# Substitutions in a nanobody against a Caldilineaceae peptidase domain protein

The target is a peptidase S24/S26A/S26B/S26C domain-containing protein from Caldilineaceae.

Target sequence, possibly a single domain: MQARNNMQTAACITVTGWSMAPALRPGDRVLLADGPLRVGAVVVVAAPQRLLVHRVVAFVAARDGSEPGFVITRGDGVRHCDAPSPLASVLGRVVAVERNGRRRPVPERLRTPRWLVRMAVRWQQKQQRHRWK

Starting nanobody, numbered sequentially along the chain: QVQLQESGGGLVQAGGSLRLSCAASGTISLILMMGWYRQAPGKERELVAGITLIGRTFYADSVKSRFTISRDNAKNTVYLQMNSLKPEDTAVYYCAALMAGGGVKTYWGQGTQVTVSS

This is the structural model for those sequences.
């Protein structure tokens, strides 16, 4: 089935891995919406050469305000935070998962230890001093 | 395979307005995001505005409140309404489209010149 170029009702992004277990499983279809991006939300990010479906663990403001800032994400079942992504690369917030024809909300609970979040934020702030691209 | 055609650039006096258009044509798969970048002489290309497949928008701080991005999904077209133009907005404006197909790939237009005179 070919993708259509006119999708007003949001893409059905199919989950292909276990990095968001138990919230998401391979084969799940996620529904995207616009809305507040908060810590604990699950988002779809356009990373280089792939889409990433992970949970927001932090936001980091751009140092000089020259761009919207960054989001730090982590898969629920993954030990480390992802490389930070520009906020401009966030396609939308996951508001529901469809599994076996049933639609369920996605919990917006943060499971990442707070010390890990603090370290990821500090690392990104340091990288901004060294002129990221 | 995919062509992005910009239009609407030109010369305008400071305080004026322009509306850019960018239409995607060819073998179109799912468009995840469309947007505008700009590049002034001697500077790096920078993001101006973008809009995702679900309508989420984002803007560079330098253009917030003055520029508005919108789309017409039926026509695979994105628009940039640029109001209260300043000389520092002078640049070549490039349309970009991020598409899903056999992977995630960015397509670029050829660019359209915007010149804002004092």
């Amino acid at each position: 089935m070919q993708a259509r170029n006119n999708m007003q009702t949001a893409a059905c992004i199919t989950v292909t891995g276990w990095s968001m277990a138990p919230a998401l499983r391979p084969g799940d279809r996620v529904l995207l919406a616009d809305g507040p991006l908060r810590v604990g939300a699950v988002v779809v990010v356009a990373a280089p050469q792939r889409l990433l479906v992970h949970r927001v663990v932090a936001f980091v403001a751009a140092r000089d305000g020259s761009e919207p800032g960054f989001v730090i994400t982590r898969g629920d079942g993954v030990r480390h935070c992802d490389a930070p992504s520009p906020l401009a690369s966030v396609l939308g917030r996951v508001v529901a998962v469809e599994r076996n024809g049933r639609r369920r909300p996605v919990p917006e609970r943060l499971r990442t230890p707070r010390w890990l979040v603090r370290m990821a934020v500090r690392w990104q702030q340091k990288q901004q001093r060294h002129r990221w691209k | 395979q995919v062509q992005l055609q910009e239009s609407g650039g030109g010369l305008v006096q400071a305080g004026g307005s322009l509306r850019l258009s960018c239409a995607a044509s060819g073998t179109i798969s799912l468009i995840l995001m469309m947007g505008w970048y700009r590049q002034a002489p001697g500077k790096e290309r920078e993001l101006v505005a973008g809009i995702t497949l679900i309508g989420r928008t984002f803007y560079a701080d330098s253009v917030k409140s003055r520029f508005t991005i919108s789309r017409d999904n039926a026509k695979n077209t994105v628009y940039l309404q640029m109001n209260s133009l300043k000389p520092e907005d002078t640049a070549v404006y490039y349309c970009a489209a991020l598409m899903a197909g056999g992977g995630v790939k960015t397509y670029w237009g050829q660019g359209t010149q915007v010149t804002v005179s004092s």

All structures here are computer-generated, and effects on binding are predicted from them rather than measured.

## Round 1: Leu30Met

Predicted binding after Leu30Met is about the same, so the starting design remains the baseline. In the binder's CDR1 loop, Leu30 only grazes target Ala3, Arg4, Asn5 and Met7, while methionine rests against target Asn6. Exchanging these peripheral contacts appears to matter little.

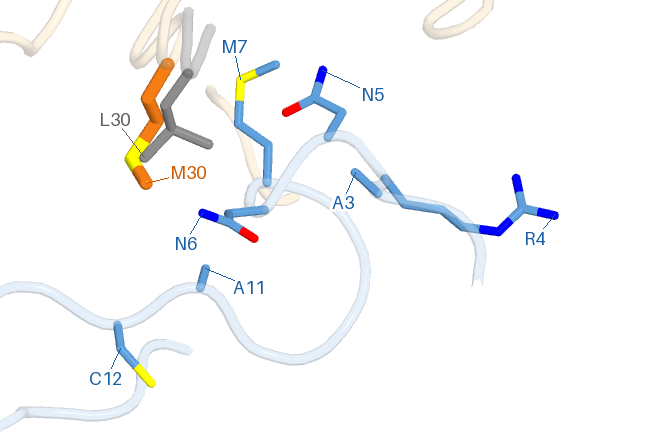
Leu30Met near target residues Ala3 to Met7, with the old side chain gray, the new one orange and the target's residues blue. Throughout, dashed lines are the polar contacts of just the one model drawn; a bond that most other predictions lack is treated as absent in the text.

## Round 2: Leu32Phe

In the Leu32Phe variant, the modelled association with the target is weaker than in the baseline, and leucine stays. Binder Leu32, in CDR1, sits against Leu51 and Leu91 on the target's strands. With phenylalanine, the binder cannot be placed reliably. The ring is still hydrophobic, so its size or shape is the likely problem.

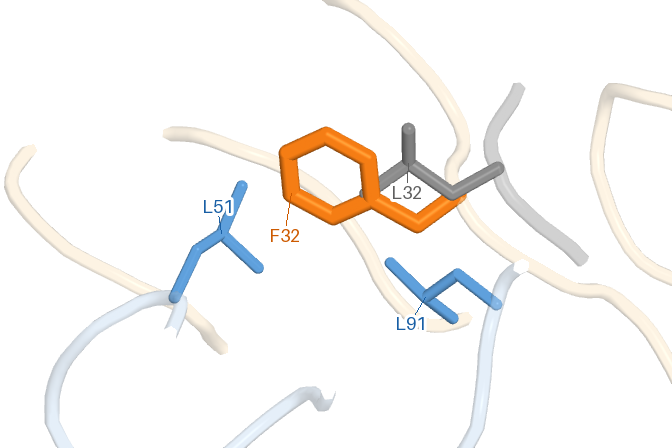
Leu32Phe beside target Leu51 and Leu91.

## Round 3: Ile28Pro+Arg56Lys+Leu98Glu

Ile28Pro+Arg56Lys+Leu98Glu is predicted to hurt binding severely and is dropped. Binder Ile28 and Leu98 merely brush target Asn5 and Ala46, respectively. Arg56, in CDR2, lies against target Asp34 and hydrogen-bonds to the backbone of target Leu87 and Val90. The variant has no dependable pose, and the loss cannot be assigned to any one substitution.

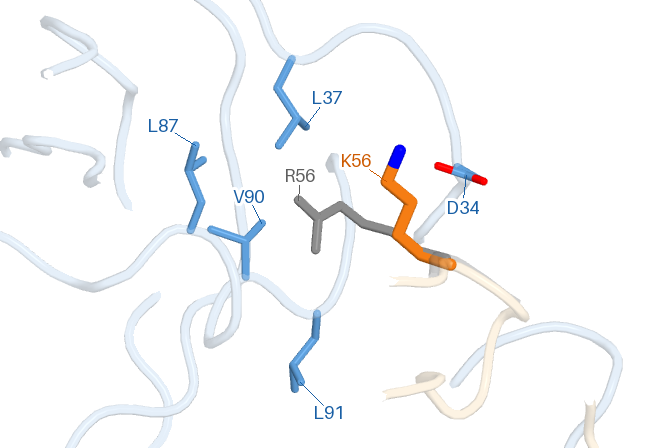
Arg56Lys overlaid on the baseline pose, near target Asp34, Leu87 and Val90.

## Round 4: Ser29Tyr+Leu30Phe+Arg56Gln

Computed binding after Ser29Tyr+Leu30Phe+Arg56Gln is far weaker, and the baseline stands. Binder Ser29 and Leu30 lightly touch the target's N-terminal stretch, but where their replacements sit is uncertain. The rings may crowd that edge, or glutamine may lack the reach and charge of Arg56. This combination cannot separate those possibilities.

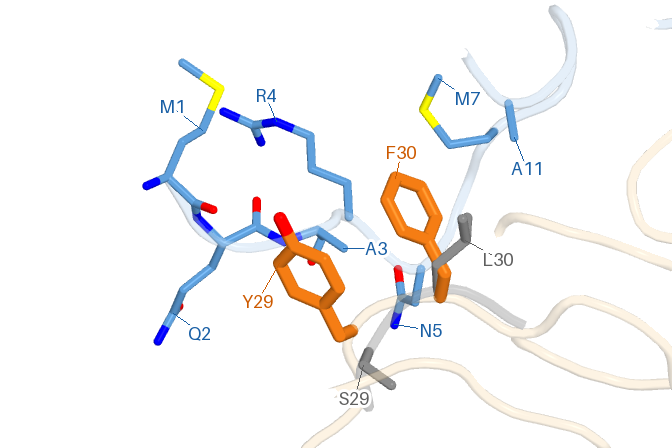
Ser29Tyr and Leu30Phe overlaid on the baseline pose, near target Ala3, Arg4, Asn5 and Met7.

## Round 5: Ile28Ser

The Ile28Ser variant is expected to hold the target about as strongly as the baseline, and is not carried forward. Binder Ile28 just reaches target Asn5, whereas serine makes no lasting contact. A large hydrophobic side chain seems unnecessary at this CDR1 position.

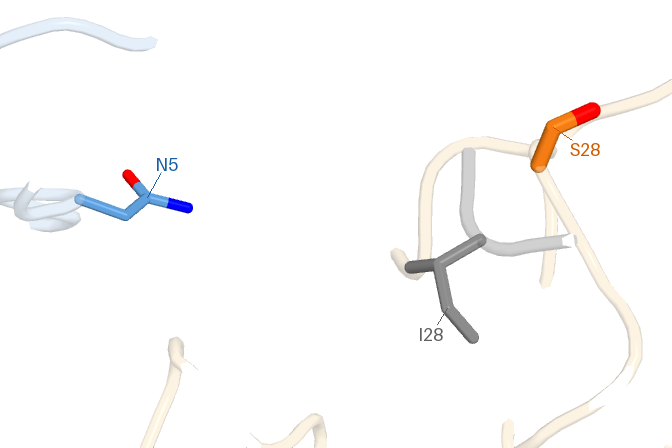
Ile28Ser beside target Asn5.

## Round 6: Phe58Asn

Phe58Asn is predicted to help binding, and the variant becomes the baseline. Both side chains at this CDR2 position touch Ala88, in a target helix. The difference appears nearby, where binder Arg56 gains a salt bridge with target Asp34 and contact with target Leu37. The smaller asparagine may let arginine settle more favorably, a reminder to inspect a substitution's neighbors too.

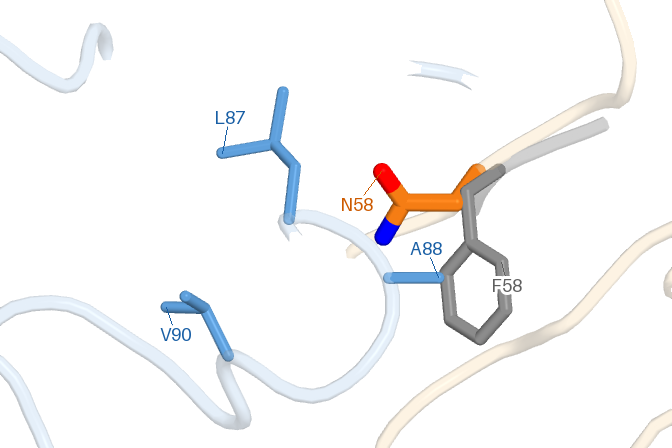
Phe58Asn beside target Leu87, Ala88 and Val90.

## Round 7: Arg56Met

Predicted binding after Arg56Met is much weaker, so arginine stays. Binder Arg56 now rests against target Leu37 and pairs with the negative charge of target Asp34. Methionine is long and flexible but cannot form a salt bridge, a plausible reason why the variant finds no convincing placement.

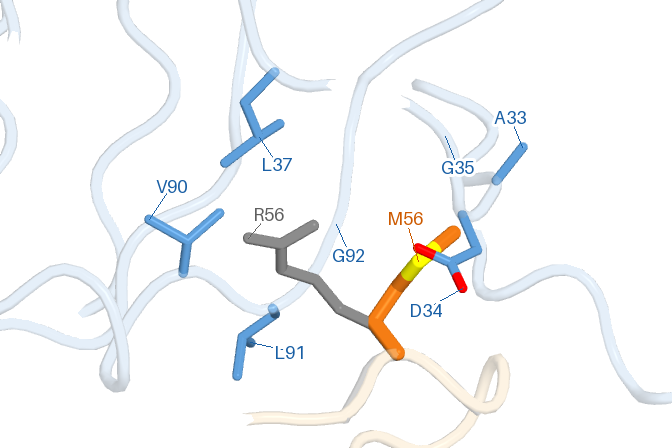
Arg56Met overlaid on the baseline pose, near target Asp34, Leu37 and Val90.

## Round 8: Arg56His

In the Arg56His variant, the modelled association is far weaker than in the baseline, which is retained. No reliable pose emerges. Histidine is shorter than arginine and mostly uncharged at neutral pH, so it probably cannot reproduce the contacts with target Asp34 and Leu37.

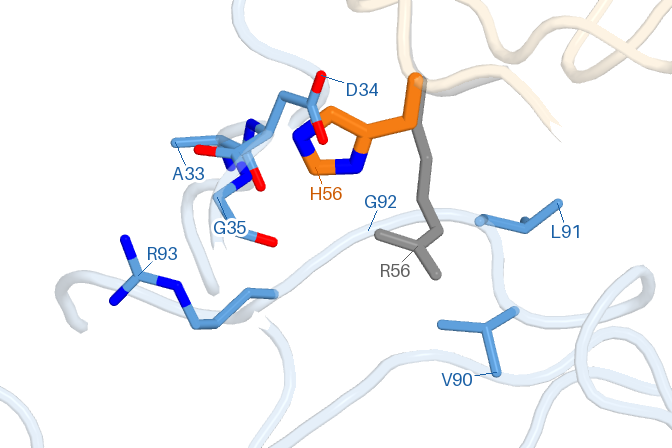
Arg56His overlaid on the baseline pose, near target Asp34, Gly35 and Val90.

## Round 9: Leu32Ile

Leu32Ile is computed to hurt binding greatly and is discarded. The fit of binder Leu32 against target Leu51 and Leu91 gives way to an uncertain pose. Isoleucine has the same volume as leucine but branches closer to the backbone, suggesting that this site is sensitive to shape even when size is preserved.

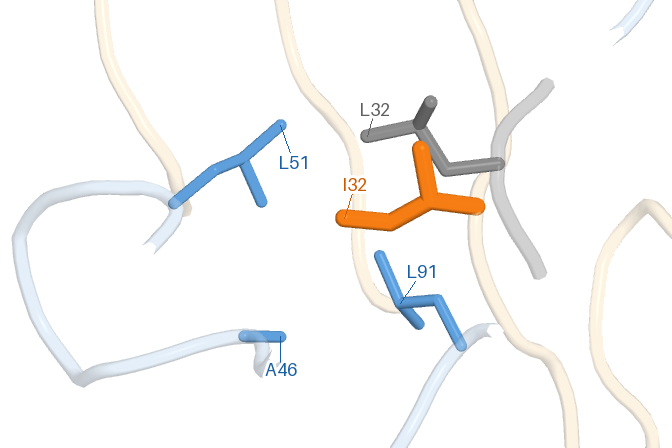
Leu32Ile beside target Ala46, Leu51 and Leu91.

## Round 10: Leu53Val

Expected binding after Leu53Val is essentially unchanged, and the baseline keeps leucine. Either residue at this CDR2 position contacts Ala11 on a target strand. With valine the pose shifts, and binder Ile54 gains contact with target Leu91. The interface seems to accommodate the shorter side chain without net benefit.

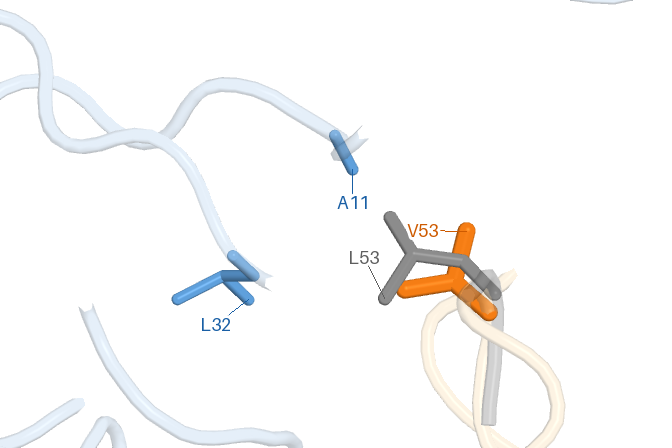
Leu53Val beside target Ala11 and Leu32.

## Round 11: Leu32Met+Leu53Thr+Arg56His

The Leu32Met+Leu53Thr+Arg56His variant is predicted to hold the target far more weakly than the baseline, and is dropped. It alters the binder's partners for target Leu51, Leu91, Ala11, Asp34 and Leu37, and yields no trustworthy pose. Arg56His alone is already very damaging, so this round says little about the other two substitutions.

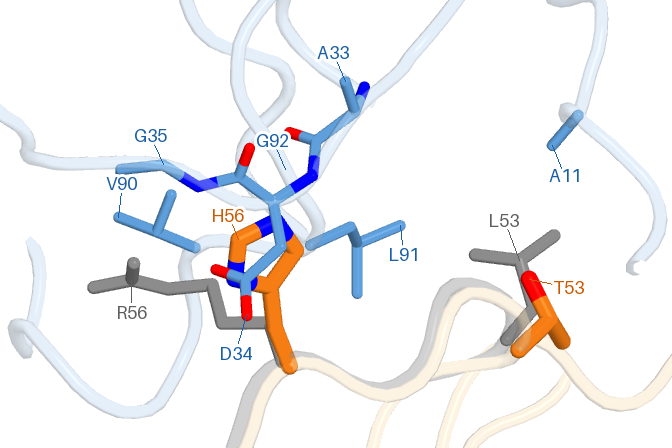
Arg56His and Leu53Thr overlaid on the baseline pose, near target Ala11, Asp34 and Val90.

## Round 12: Ile54Val+Arg56Lys+Val104Leu

Ile54Val+Arg56Lys+Val104Leu neither clearly helps nor hurts predicted binding, so the baseline stands. Binder Val54 keeps isoleucine's contacts with target Leu32, Ala33 and Asp34. Binder Lys56 touches target Val90, giving up Leu37 and the Asp34 salt bridge. In CDR3, Leu104 retains target Arg50 and Leu51 but loses Gln49.

The salt bridge is therefore dispensable in this combination. Lysine's length and charge may partly stand in for arginine, or the other substitutions may offset a loss.

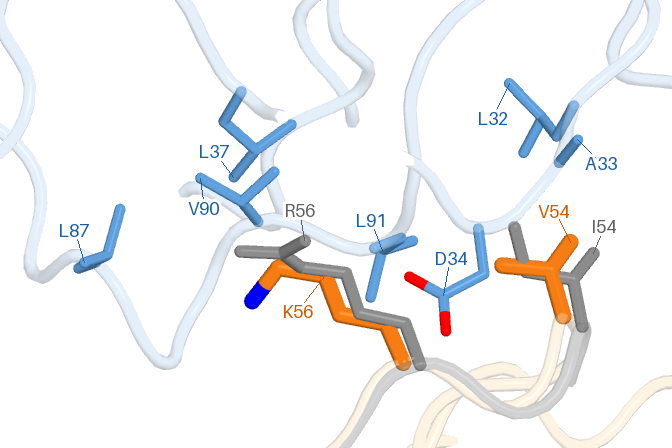
Ile54Val and Arg56Lys beside target Leu32, Ala33, Asp34 and Val90.

## Round 13: Met33Tyr

Modelled binding after Met33Tyr is far weaker, and methionine is kept. Binder Met33, in CDR1, lies against target Ser89 and Leu91, while the tyrosine variant cannot be positioned with confidence. A rigid, bulky ring may not fit where a flexible chain does.

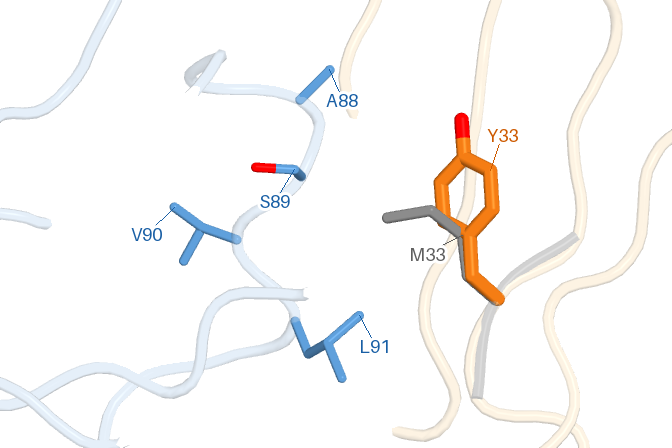
Met33Tyr overlaid on the baseline pose, near target Ser89 and Leu91.

## Round 14: Leu53Ile+Met99Ile+Val104Leu

In the Leu53Ile+Met99Ile+Val104Leu variant, the predicted association is stronger than in the baseline, and all three substitutions are carried forward. Binder Ile53 still touches target Ala11. Position 99, in CDR3, has no persistent target contact before or after. Binder Leu104 meets target Arg50 and Leu51, without valine's contact to Gln49. These contacts do not explain the gain, and no substitution can take the credit alone.

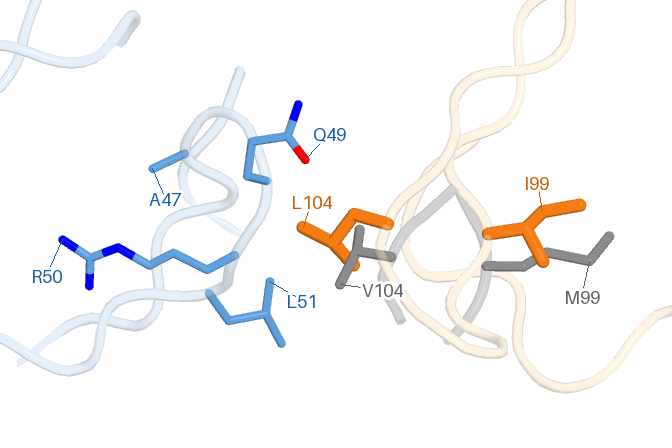
Val104Leu and Met99Ile with target Ala47, Gln49, Arg50 and Leu51.

## Round 15: Met33Asn

Met33Asn is expected to hurt binding badly and is not kept. Methionine's contacts with target Ser89 and Leu91 have no reliable counterpart in the variant. Asparagine is short and polar, a poor partner for leucine. Together with the tyrosine result, this suggests that binder position 33 needs a flexible, nonpolar chain.

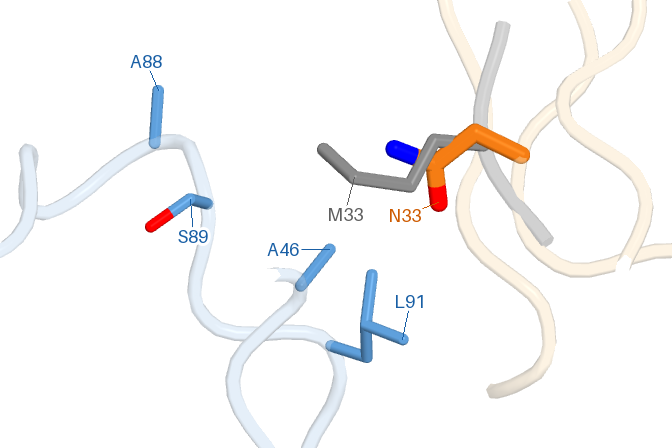
Met33Asn beside target Ala88, Ser89 and Leu91.

## Round 16: Gly102Glu

Computed binding after Gly102Glu is about the same, and glycine stays. Neither residue at this CDR3 position engages the target consistently, which probably explains why added bulk and charge make so little difference.

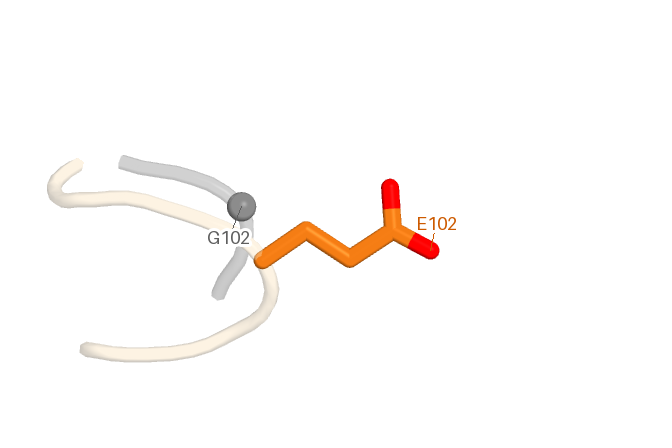
Gly102Glu, with no target residue close enough to be drawn.

## Round 17: Leu32Gly

The Leu32Gly variant is predicted to bind much more weakly than the baseline, and is discarded. Glycine removes the side chain that meets target Leu51 and Leu91, and no credible pose remains. Lost hydrophobic contact is the likely cause, perhaps compounded by a more flexible CDR1.

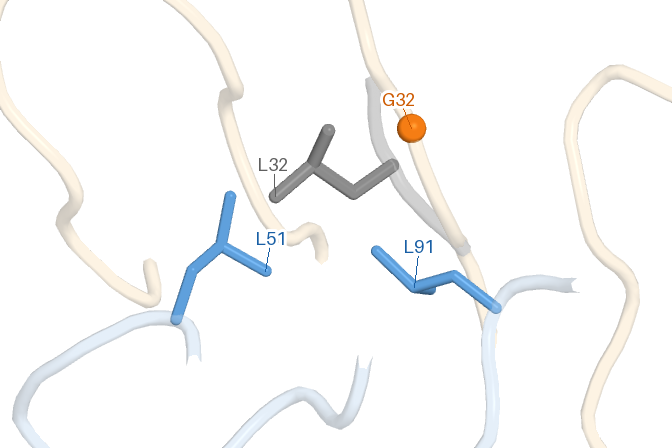
Leu32Gly beside target Leu51 and Leu91.

## Round 18: Ile54Val

Ile54Val is predicted to help binding and joins the baseline. Binder Ile54 touches target Leu32, Ala33, Asp34 and Leu91, and valine keeps all but Leu91. The contacts alone do not explain the improvement, though the smaller side chain may fit with less strain. The same substitution appears in the neutral combination of round 12, so a group's result need not hold for each member.

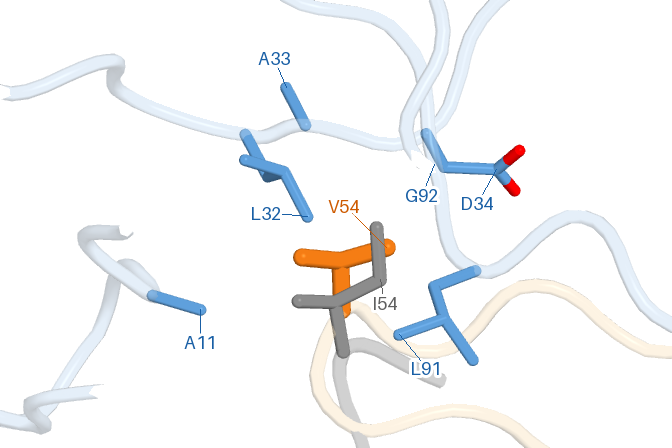
Ile54Val beside target Leu32, Ala33, Asp34 and Leu91.

## What this target wants from a binder

The best design carries Leu53Ile+Ile54Val+Phe58Asn+Met99Ile+Val104Leu. Its predicted binding is far better than that of the starting nanobody, and its interface is modelled with moderate confidence.

Final sequence: QVQLQESGGGLVQAGGSLRLSCAASGTISLILMMGWYRQAPGKERELVAGITIVGRTNYADSVKSRFTISRDNAKNTVYLQMNSLKPEDTAVYYCAALIAGGGLKTYWGQGTQVTVSS

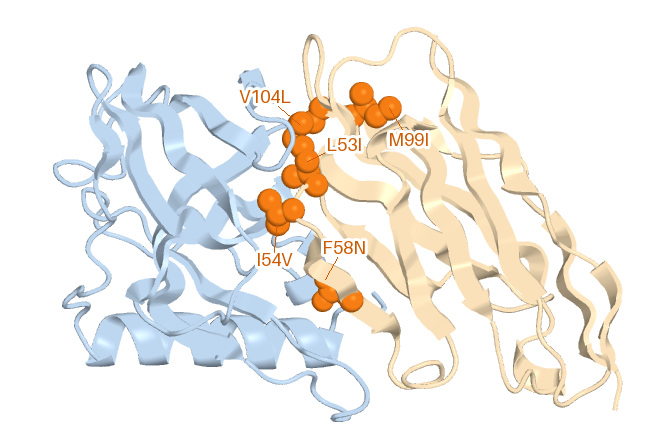
The whole final complex, with the target pale blue, the binder pale orange and the side chains that differ from the start as orange spheres.

The predictions favor closely fitted nonpolar contact around target Leu51 and Leu91. Binder Leu32 touches both, and binder Met33 touches Leu91. Binder Thr52, never varied here, also rests against Leu91 and hydrogen-bonds to its backbone.

In CDR2, they favor a long, positively charged residue at 56, with arginine pairing with target Asp34, and asparagine over phenylalanine at 58. Branched aliphatic side chains suit the remaining contacts: binder Ile53 against target Ala11, Val54 against target Leu32 to Asp34, and Leu104 against target Gln49 to Leu51, with Gln49 back in contact in the final model. Ile53 and Leu104 improve the prediction only as part of a group with Ile99.

Single substitutions at binder positions 28, 30 and 102 change little. The predictions argue against phenylalanine, isoleucine or glycine at 32, tyrosine or asparagine at 33, and methionine or histidine at 56.